Nanobody substitutions against ribosomal protein bL21

The target is large ribosomal subunit protein bL21 from Desulfovibrionales.

Target sequence: MRYAIVESGGKQYRMEEGLSLKVDRIQAEPGTDVILDKVLMVGGENEAKAGQPYLPEASVACEVLEHGRDKKIIVFRFLRRKDSRKKQGHRQEFTRVKVKSIQA

Starting nanobody, numbered sequentially along the chain: EVQLVESGGGLVQPGGSLTLSCAASGFTFSSYNMAWYRQAPGKKRELVAGITTVGGIRYMDSVKGRFTISRDNAKNSVYLQMNSLRAEDTAVYYCAAQPPDRVSEGPPERYWGQGTLVTVSS

A model of the two together, with the target as the first chain:
């Protein structure tokens, strides 16, 4: 199966046509397609290409399925006998996408 | 103010040709990926063609070999040459500018034009 390694929001994702995955929030409307142009490599069966750092002719089209927020994780740091300020966890927004096509 | 202004739509017979243009202003055009989308009545807006900042080009399967996307960064414009038009190509065509994937402070939004109607009818 052909796959692409795609950078989005500073993170890398392994994408295959037909699969759905969560990525960091993309600013696009659900039901529309987006083009991800930062393709680090394309691989699979008889194909292997790697960029330096990106493959300039490659892109991945994804359908935006939904947006949401992951459950936040709050990490408390306990300080000895002094008052401590409670740190709020970061809410991490995500976009669920469906990989429609990989072009190399 | 960001503006994307499409033009070139119209009524054409099956087998005919049209060239769509999109003039952009209010942002650094050369730094955005550009695309054409279309929406037929009762259907979802779908990606027709895209062109990246470095010239990477993609098409939806049903338009490959018939449509050609290009951009001219000196004129802040993107084009869609549509040949061998079919009835199923009838739609409102929208130009879109996709922001860089790095989201810094403040949300960059995808920008849309107002759309230009293409009707393919005998």
């Amino acid at each position: 199966m052909r796959y692409a390694i795609v950078e989005s929001g500073g993170k890398q994702y392994r994408m295959e046509e037909g699969l759905s995955l969560k990525v960091d929030r993309i600013q696009a409307e659900p039901g529309t397609d987006v083009i991800l142009d930062k393709v680090l490599m394309v691989g699979g069966e008889n194909e292997a290409k790697a960029g330096q750092p990106y493959l300039p002719e490659a892109s991945v089209a994804c359908e935006v399925l939904e947006h949401g927020r992951d459950k936040k994780i709050i990490v408390f740091r306990f300080l000895r006998r002094k008052d401590s300020r409670k740190k709020q966890g970061h809410r991490q927004e995500f976009t669920r996408v469906k990989v429609k096509s990989i072009q190399a | 103010e960001v503006q994307l202004v499409e033009s070139g739509g119209g009524l054409v017979q099956p087998g005919g040709s049209l060239t769509l243009s999109c003039a952009a202003s209010g942002f650094t055009f050369s730094s955005y990926n550009m695309a054409w989308y279309r929406q037929a009545p009762g259907k979802k807006r779908e990606l027709v063609a895209g062109i990246t900042t470095v010239g990477g080009i993609r098409y939806m399967d049903s338009v490959k070999g018939r449509f050609t996307i290009s951009r001219d960064n000196a004129k802040n414009s993107v084009y869609l040459q549509m040949n061998s038009l079919r009835a199923e190509d009838t739609a409102v065509y929208y130009c879109a500018a996709q922001p860089p994937d790095r989201v810094s402070e403040g949300p960059p939004e995808r920008y849309w034009g107002q759309g230009t109607l293409v009707t393919v009818s005998s």

All structures and binding effects described here are computed rather than measured.

1. Problem: Does the p.Gly55Asp, p.Gln98Ser variant bind more tightly than the starting template? Solution: No, far less tightly, by prediction. Binder Gln98 in CDR3 hydrogen-bonds to the backbone of target Ile35, which serine may be too short to reach. Binder Gly55 has no steady contact to lose. The variant cannot be placed reliably, so the cause is uncertain.

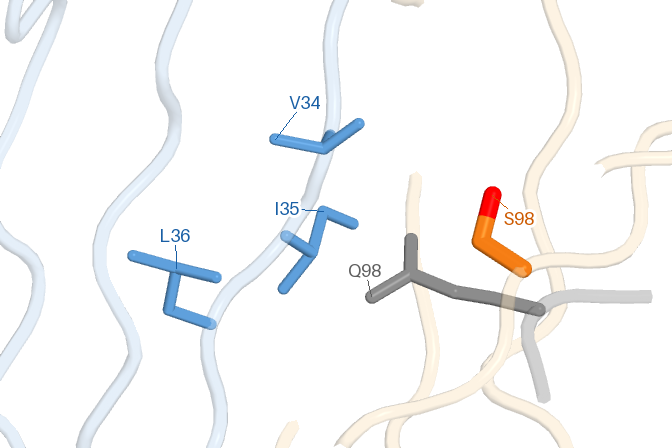
Close-up of p.Gln98Ser near target Ile35, with the old side chain gray, the new one orange and target residues blue. Only one of the repeated predictions is pictured each time, with dashes for its possible hydrogen bonds; only those that persist from model to model count as bonds in the text.

2. Problem: What's the verdict on p.Gly55Tyr with p.Arg110Val? Solution: Unfavourable, with much weaker predicted binding. Binder Arg110 in CDR3 touches target Ala28, forms a salt bridge with Glu29, and hydrogen-bonds to Thr32 and the Asp33 backbone. Valine's side chain cannot make those polar links, although no trustworthy pose emerges to show what happens.

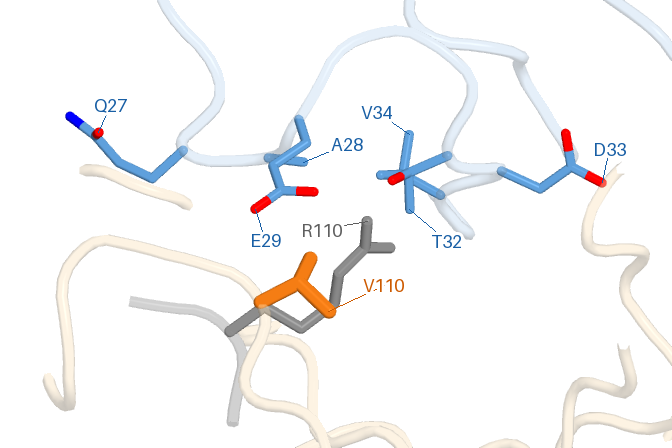
p.Arg110Val beside target Ala28, Glu29, Thr32 and Asp33.

3. Problem: Compare the p.Gln98Leu, p.Pro108Tyr variant with the template: which binds more tightly? Solution: The template, by a wide predicted margin. Leucine lacks the amide that bonds to target Ile35, while tyrosine replaces a proline that only grazes target Gln27. The new contacts cannot be modelled with confidence.

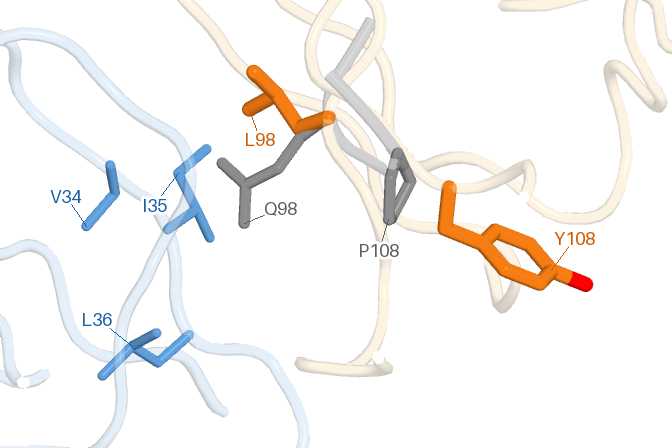
p.Gln98Leu and p.Pro108Tyr with target Val34, Ile35 and Leu36.

4. Problem: Predict how p.Arg58Tyr with p.Arg110Glu shifts affinity. Solution: Downward; affinity likely drops. Binder Arg58 in CDR2 rests on target Ile35 and Ala61 and hydrogen-bonds to Ser59 and Ser101. Tyrosine may break that network, and glutamate may repel target Glu29, but the variant's position is too uncertain to tell.

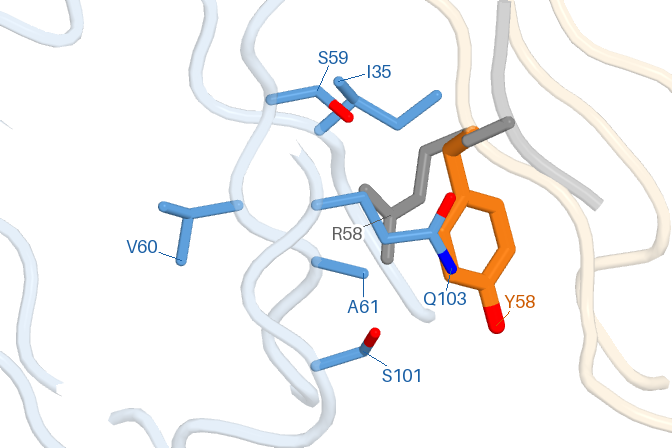
p.Arg58Tyr among target Ile35, Ser59, Ala61 and Ser101.

5. Problem: Does the p.Ile57Leu, p.Arg102Lys variant bind more tightly? Solution: No, just as tightly in the model, so the template stays. Binder position 57 bonds to target Gln103 through its backbone, which leucine preserves. Binder Arg102 sits near the like-charged target Lys38, whereas its replacement makes no lasting contact.

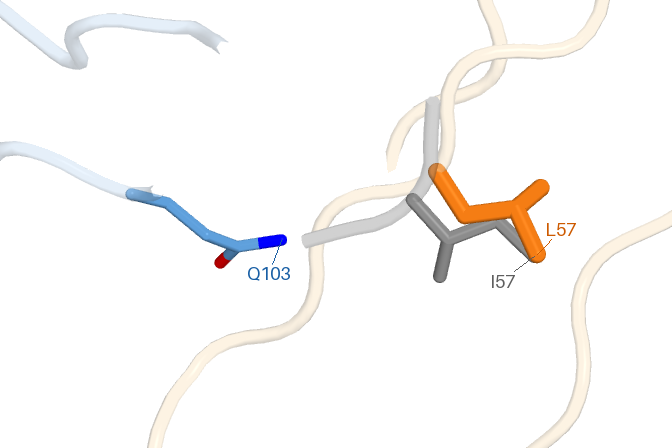
p.Ile57Leu beside target Gln103.

6. Problem: What's the verdict on p.Ile57Thr with p.Pro108Ala? Solution: Favourable: predicted binding improves, and both enter the template. Binder Thr57 keeps the backbone bond to target Gln103, and binder Ala108, like proline, just brushes target Gln27. Binder Arg102 now meets target Gly9, perhaps because CDR3 settles differently, but contacts at the substituted positions do not explain the gain.

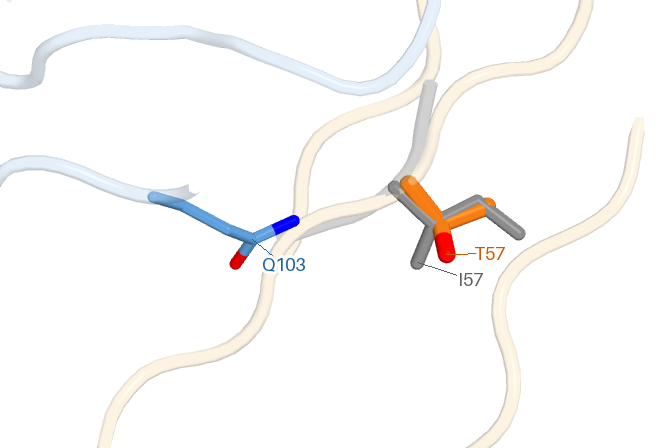
p.Ile57Thr beside target Gln103.

7. Problem: Which binds more tightly, the p.Arg58Trp, p.Arg110Tyr variant or the template? Solution: The template is predicted to. Tryptophan keeps the bond to target Ser101 but loses Ser59 and Ile35. Tyrosine trades arginine's polar links for packing against target Ala28, Thr32 and Val34. Hydrogen bonds also rearrange elsewhere, though the thinner network around binder position 58 plausibly contributes.

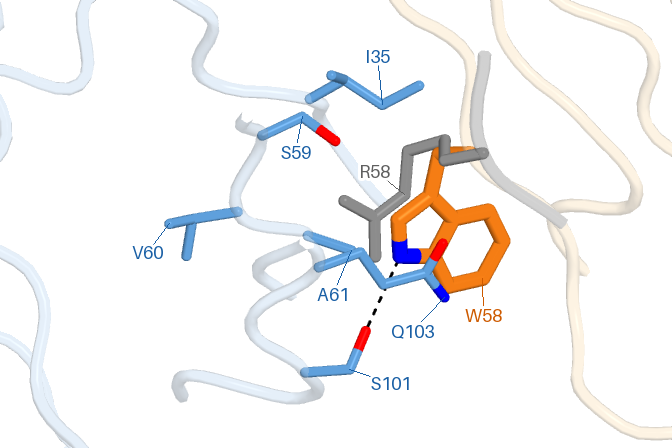
p.Arg58Trp among target Ile35, Ser59, Ser101 and Gln103.

8. Problem: Predict how p.Thr57Ile with p.Arg110Phe shifts affinity. Solution: Upward; affinity likely rises, and both are carried forward. The restored isoleucine retains the backbone bond to target Gln103. Binder Phe110 gives up arginine's salt bridge and hydrogen bonds to lie against target Ala28, Thr32 and Val34, and binder Gln98 also reaches that valine. Covering this largely nonpolar patch may outweigh the lost polar links, including binder Trp112's bond to target Glu29.

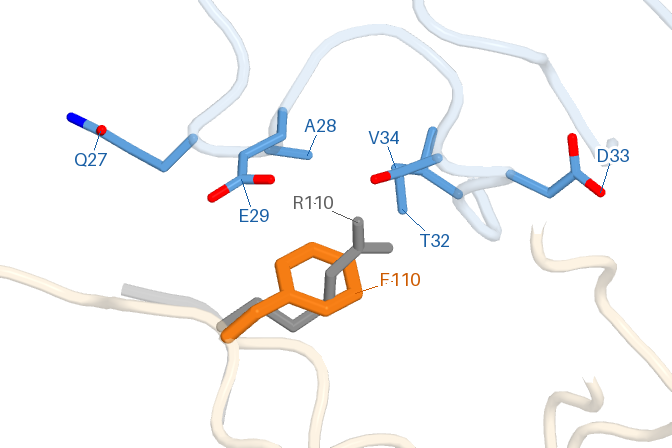
p.Arg110Phe beside target Ala28, Glu29, Thr32 and Val34.

9. Problem: Does the p.Asn33Thr, p.Tyr59Phe variant bind more tightly? Solution: Yes, it is predicted to, and it becomes the template. In CDR1, binder position 33 exchanges a hydrogen bond to target Asp37 for contact with Ile35, which may suit threonine's methyl group. Either ring at binder position 59 only skims target Gln103. Neither substitution can be credited alone.

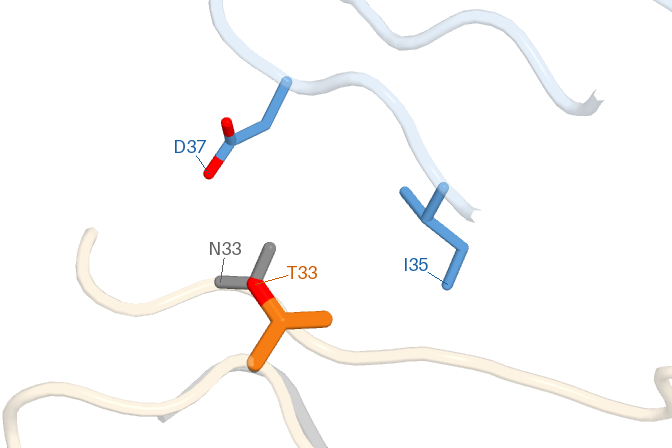
p.Asn33Thr beside target Ile35 and Asp37.

10. Problem: What's the verdict on p.Glu109Arg with p.Phe110Tyr? Solution: Unfavourable, with weaker computed binding. Binder position 109 stays at the fringe of target Gln27. The ring at 110 gains target Gln27 but leaves Thr32, and binder Gln98 loses target Val34. The added hydroxyl may unseat the ring from its patch.

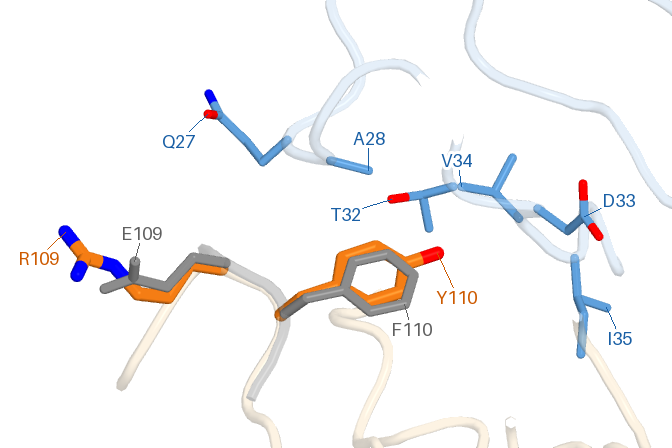
p.Phe110Tyr and p.Glu109Arg with target Gln27, Thr32 and Val34.

11. Problem: Compare the p.Val54Met, p.Asp101Asn variant with the template: which binds more tightly? Solution: The template does, by prediction. Methionine keeps valine's contact with target Pro56 and adds target Tyr54. Binder Asp101 touches target Ser8, bonds to the Gly9 backbone and forms a salt bridge with Lys38, while asparagine holds none of these. This suggests that the negative charge matters, despite target Glu7 nearby.

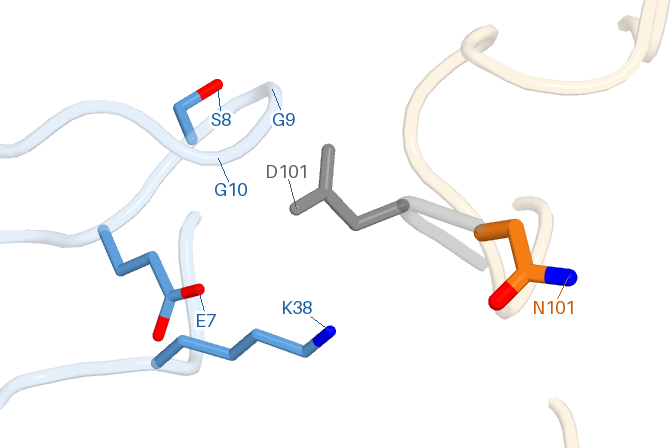
p.Asp101Asn near target Glu7, Ser8, Gly9 and Lys38.

12. Problem: Predict how p.Val54Leu with p.Phe110Tyr shifts affinity. Solution: Downward; affinity likely drops sharply. Leucine reaches target Tyr54 as well as Pro56, and binder Tyr110 again swaps target Thr32 for Gln27. Binder framework residues Tyr37 and Leu47 each lose a contact with target Asp33, and binder Gln98 loses target Val34, suggesting a looser fit along that strand.

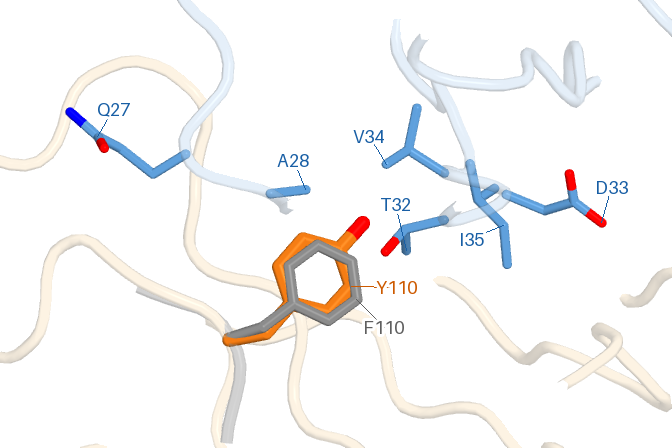
p.Phe110Tyr beside target Gln27, Thr32, Asp33 and Val34.

13. Problem: Does the p.Arg58Tyr, p.Asp101Pro variant bind more tightly? Solution: No, less tightly in the model. Tyrosine preserves arginine's packing but not its hydrogen bonds to target Ser59 and Ser101. Proline touches target Ser8 and Gly9 but cannot pair with Lys38. New CDR2 backbone bonds apparently fail to offset these losses and lost framework contacts with target Asp33 and Glu63.

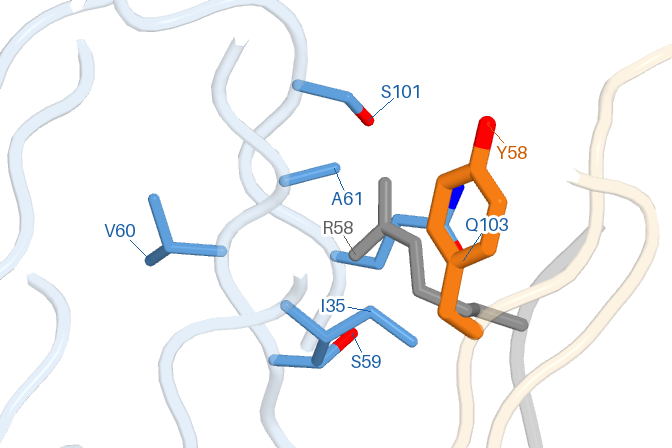
p.Arg58Tyr among target Ser59, Ala61, Ser101 and Gln103.

14. Problem: What's the verdict on p.Gln98Leu with p.Glu109His? Solution: Unfavourable; binding is expected to weaken. Leucine still touches target Ile35 but forfeits the bond to its backbone and the contact with Val34. Histidine gives up only a marginal contact with target Gln27, so losing glutamine seems the likelier cause.

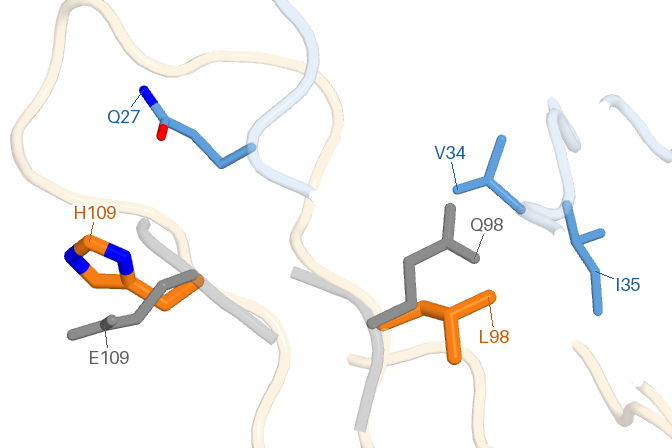
p.Gln98Leu and p.Glu109His with target Gln27, Val34 and Ile35.

15. Problem: Which binds more tightly, the p.Gly56Ile, p.Glu109Asn variant or the template? Solution: Neither; they look equivalent in the model, and the template stays. Isoleucine covers target Pro56, Glu57 and Ala58 where glycine hardly made contact, while asparagine drifts from target Gln27. Binder Val54 loses target Pro56 and binder Thr33 loses target Ile35, so gains and losses may cancel.

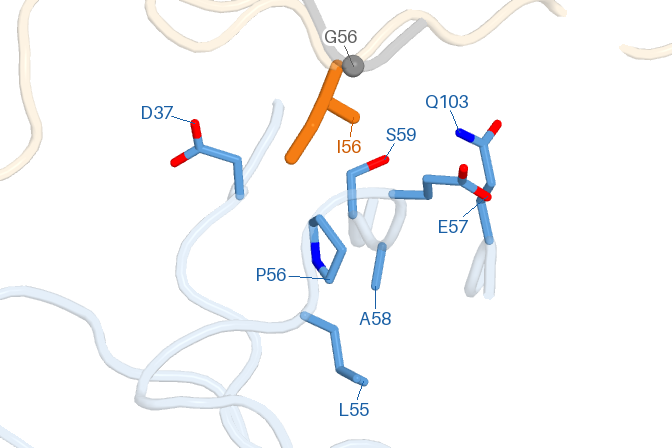
p.Gly56Ile beside target Pro56, Glu57 and Ala58.

16. Problem: Predict how p.Ala35Ser with p.Arg102Tyr shifts affinity. Solution: Downward; affinity likely falls steeply. Serine, like alanine, scarcely reaches target Ile35, and tyrosine loses only arginine's glancing contact with target Lys38. These small changes do not explain so large a drop.

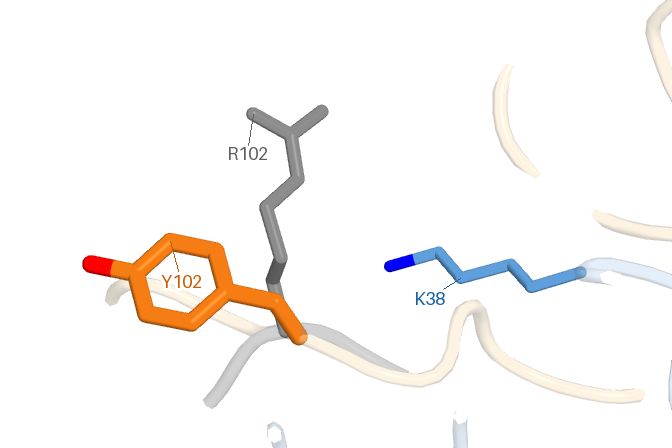
p.Arg102Tyr near target Lys38.

17. Problem: Does the p.Arg58Tyr, p.Asp101Leu variant bind more tightly? Solution: No, predicted binding is far weaker. Tyrosine again lacks the bonds to target Ser59 and Ser101. Leucine leaves target Ser8, Gly9 and Lys38 for the nonpolar Ile26 and Leu36, and framework contacts with target Asp33 thin out. Hydrophobic packing seems a poor replacement for these polar anchors.

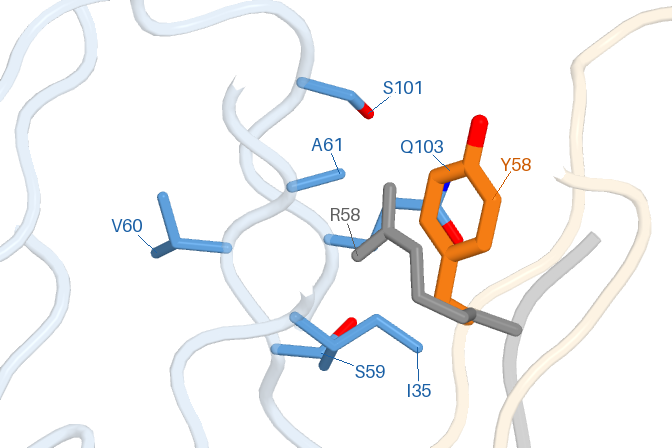
p.Arg58Tyr among target Ile35, Ser59, Ser101 and Gln103.

18. Problem: What's the verdict on p.Gly50Thr with p.Gln98Trp? Solution: Strongly unfavourable for predicted binding. Binder Gly50 lies just within reach of target Ile35, while binder Gln98 packs against that residue and bonds to its backbone. Enlarging both may crowd the strand, though there is no dependable pose to confirm this.

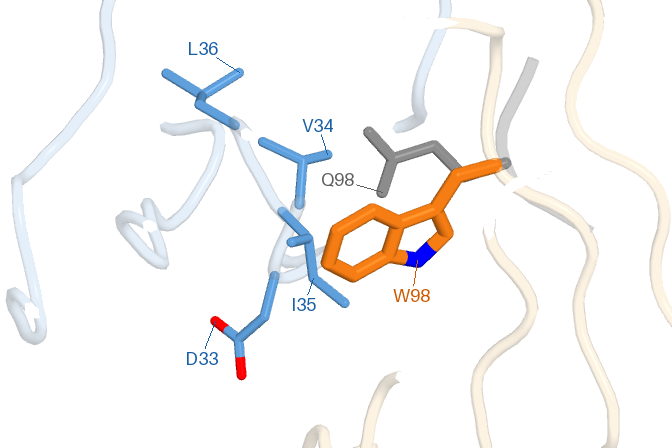
p.Gln98Trp, laid onto the template's pose, near target Val34 and Ile35.

The best design is the template from step 9. It carries p.Asn33Thr, p.Tyr59Phe, p.Pro108Ala and p.Arg110Phe, and is predicted to bind far better than the start, with a confidently modelled interface.

Final sequence: EVQLVESGGGLVQPGGSLTLSCAASGFTFSSYTMAWYRQAPGKKRELVAGITTVGGIRFMDSVKGRFTISRDNAKNSVYLQMNSLRAEDTAVYYCAAQPPDRVSEGPAEFYWGQGTLVTVSS

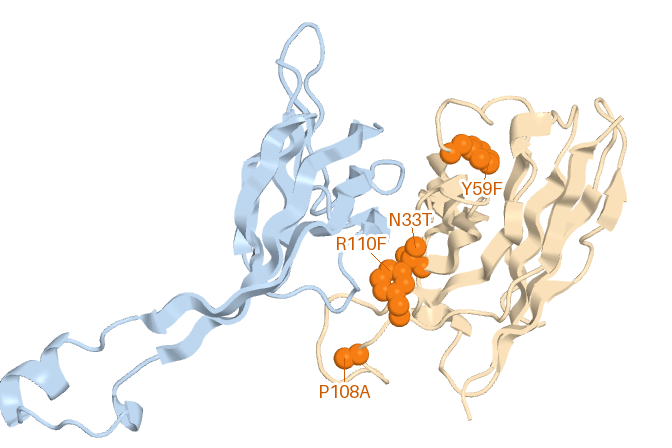
The final complex, with the target pale blue, the binder pale orange and side chains that differ from the start as orange spheres.

The predictions favour a binder that covers the target strand from Thr32 to Ile35. The preferred side chains are a nonpolar ring at binder position 110, a small threonine at 33, and a glutamine at 98 that both packs and hydrogen-bonds. Binder Tyr37 and Leu47 support them at target Asp33. Around this core, the models favour charged anchors: binder Arg58 for target Ser59 and Ser101, binder Asp101 for target Gly9 and Lys38, and binder Lys44 for target Glu63. Binder position 57 bonds through its backbone and tolerates several side chains.

Because the substitutions come in pairs, individual effects remain inferences. With that caution, the predictions argue against giving the binder aromatics at 58, tyrosine at 110 or uncharged residues at 101, and against replacing its Gly55 or Gln98.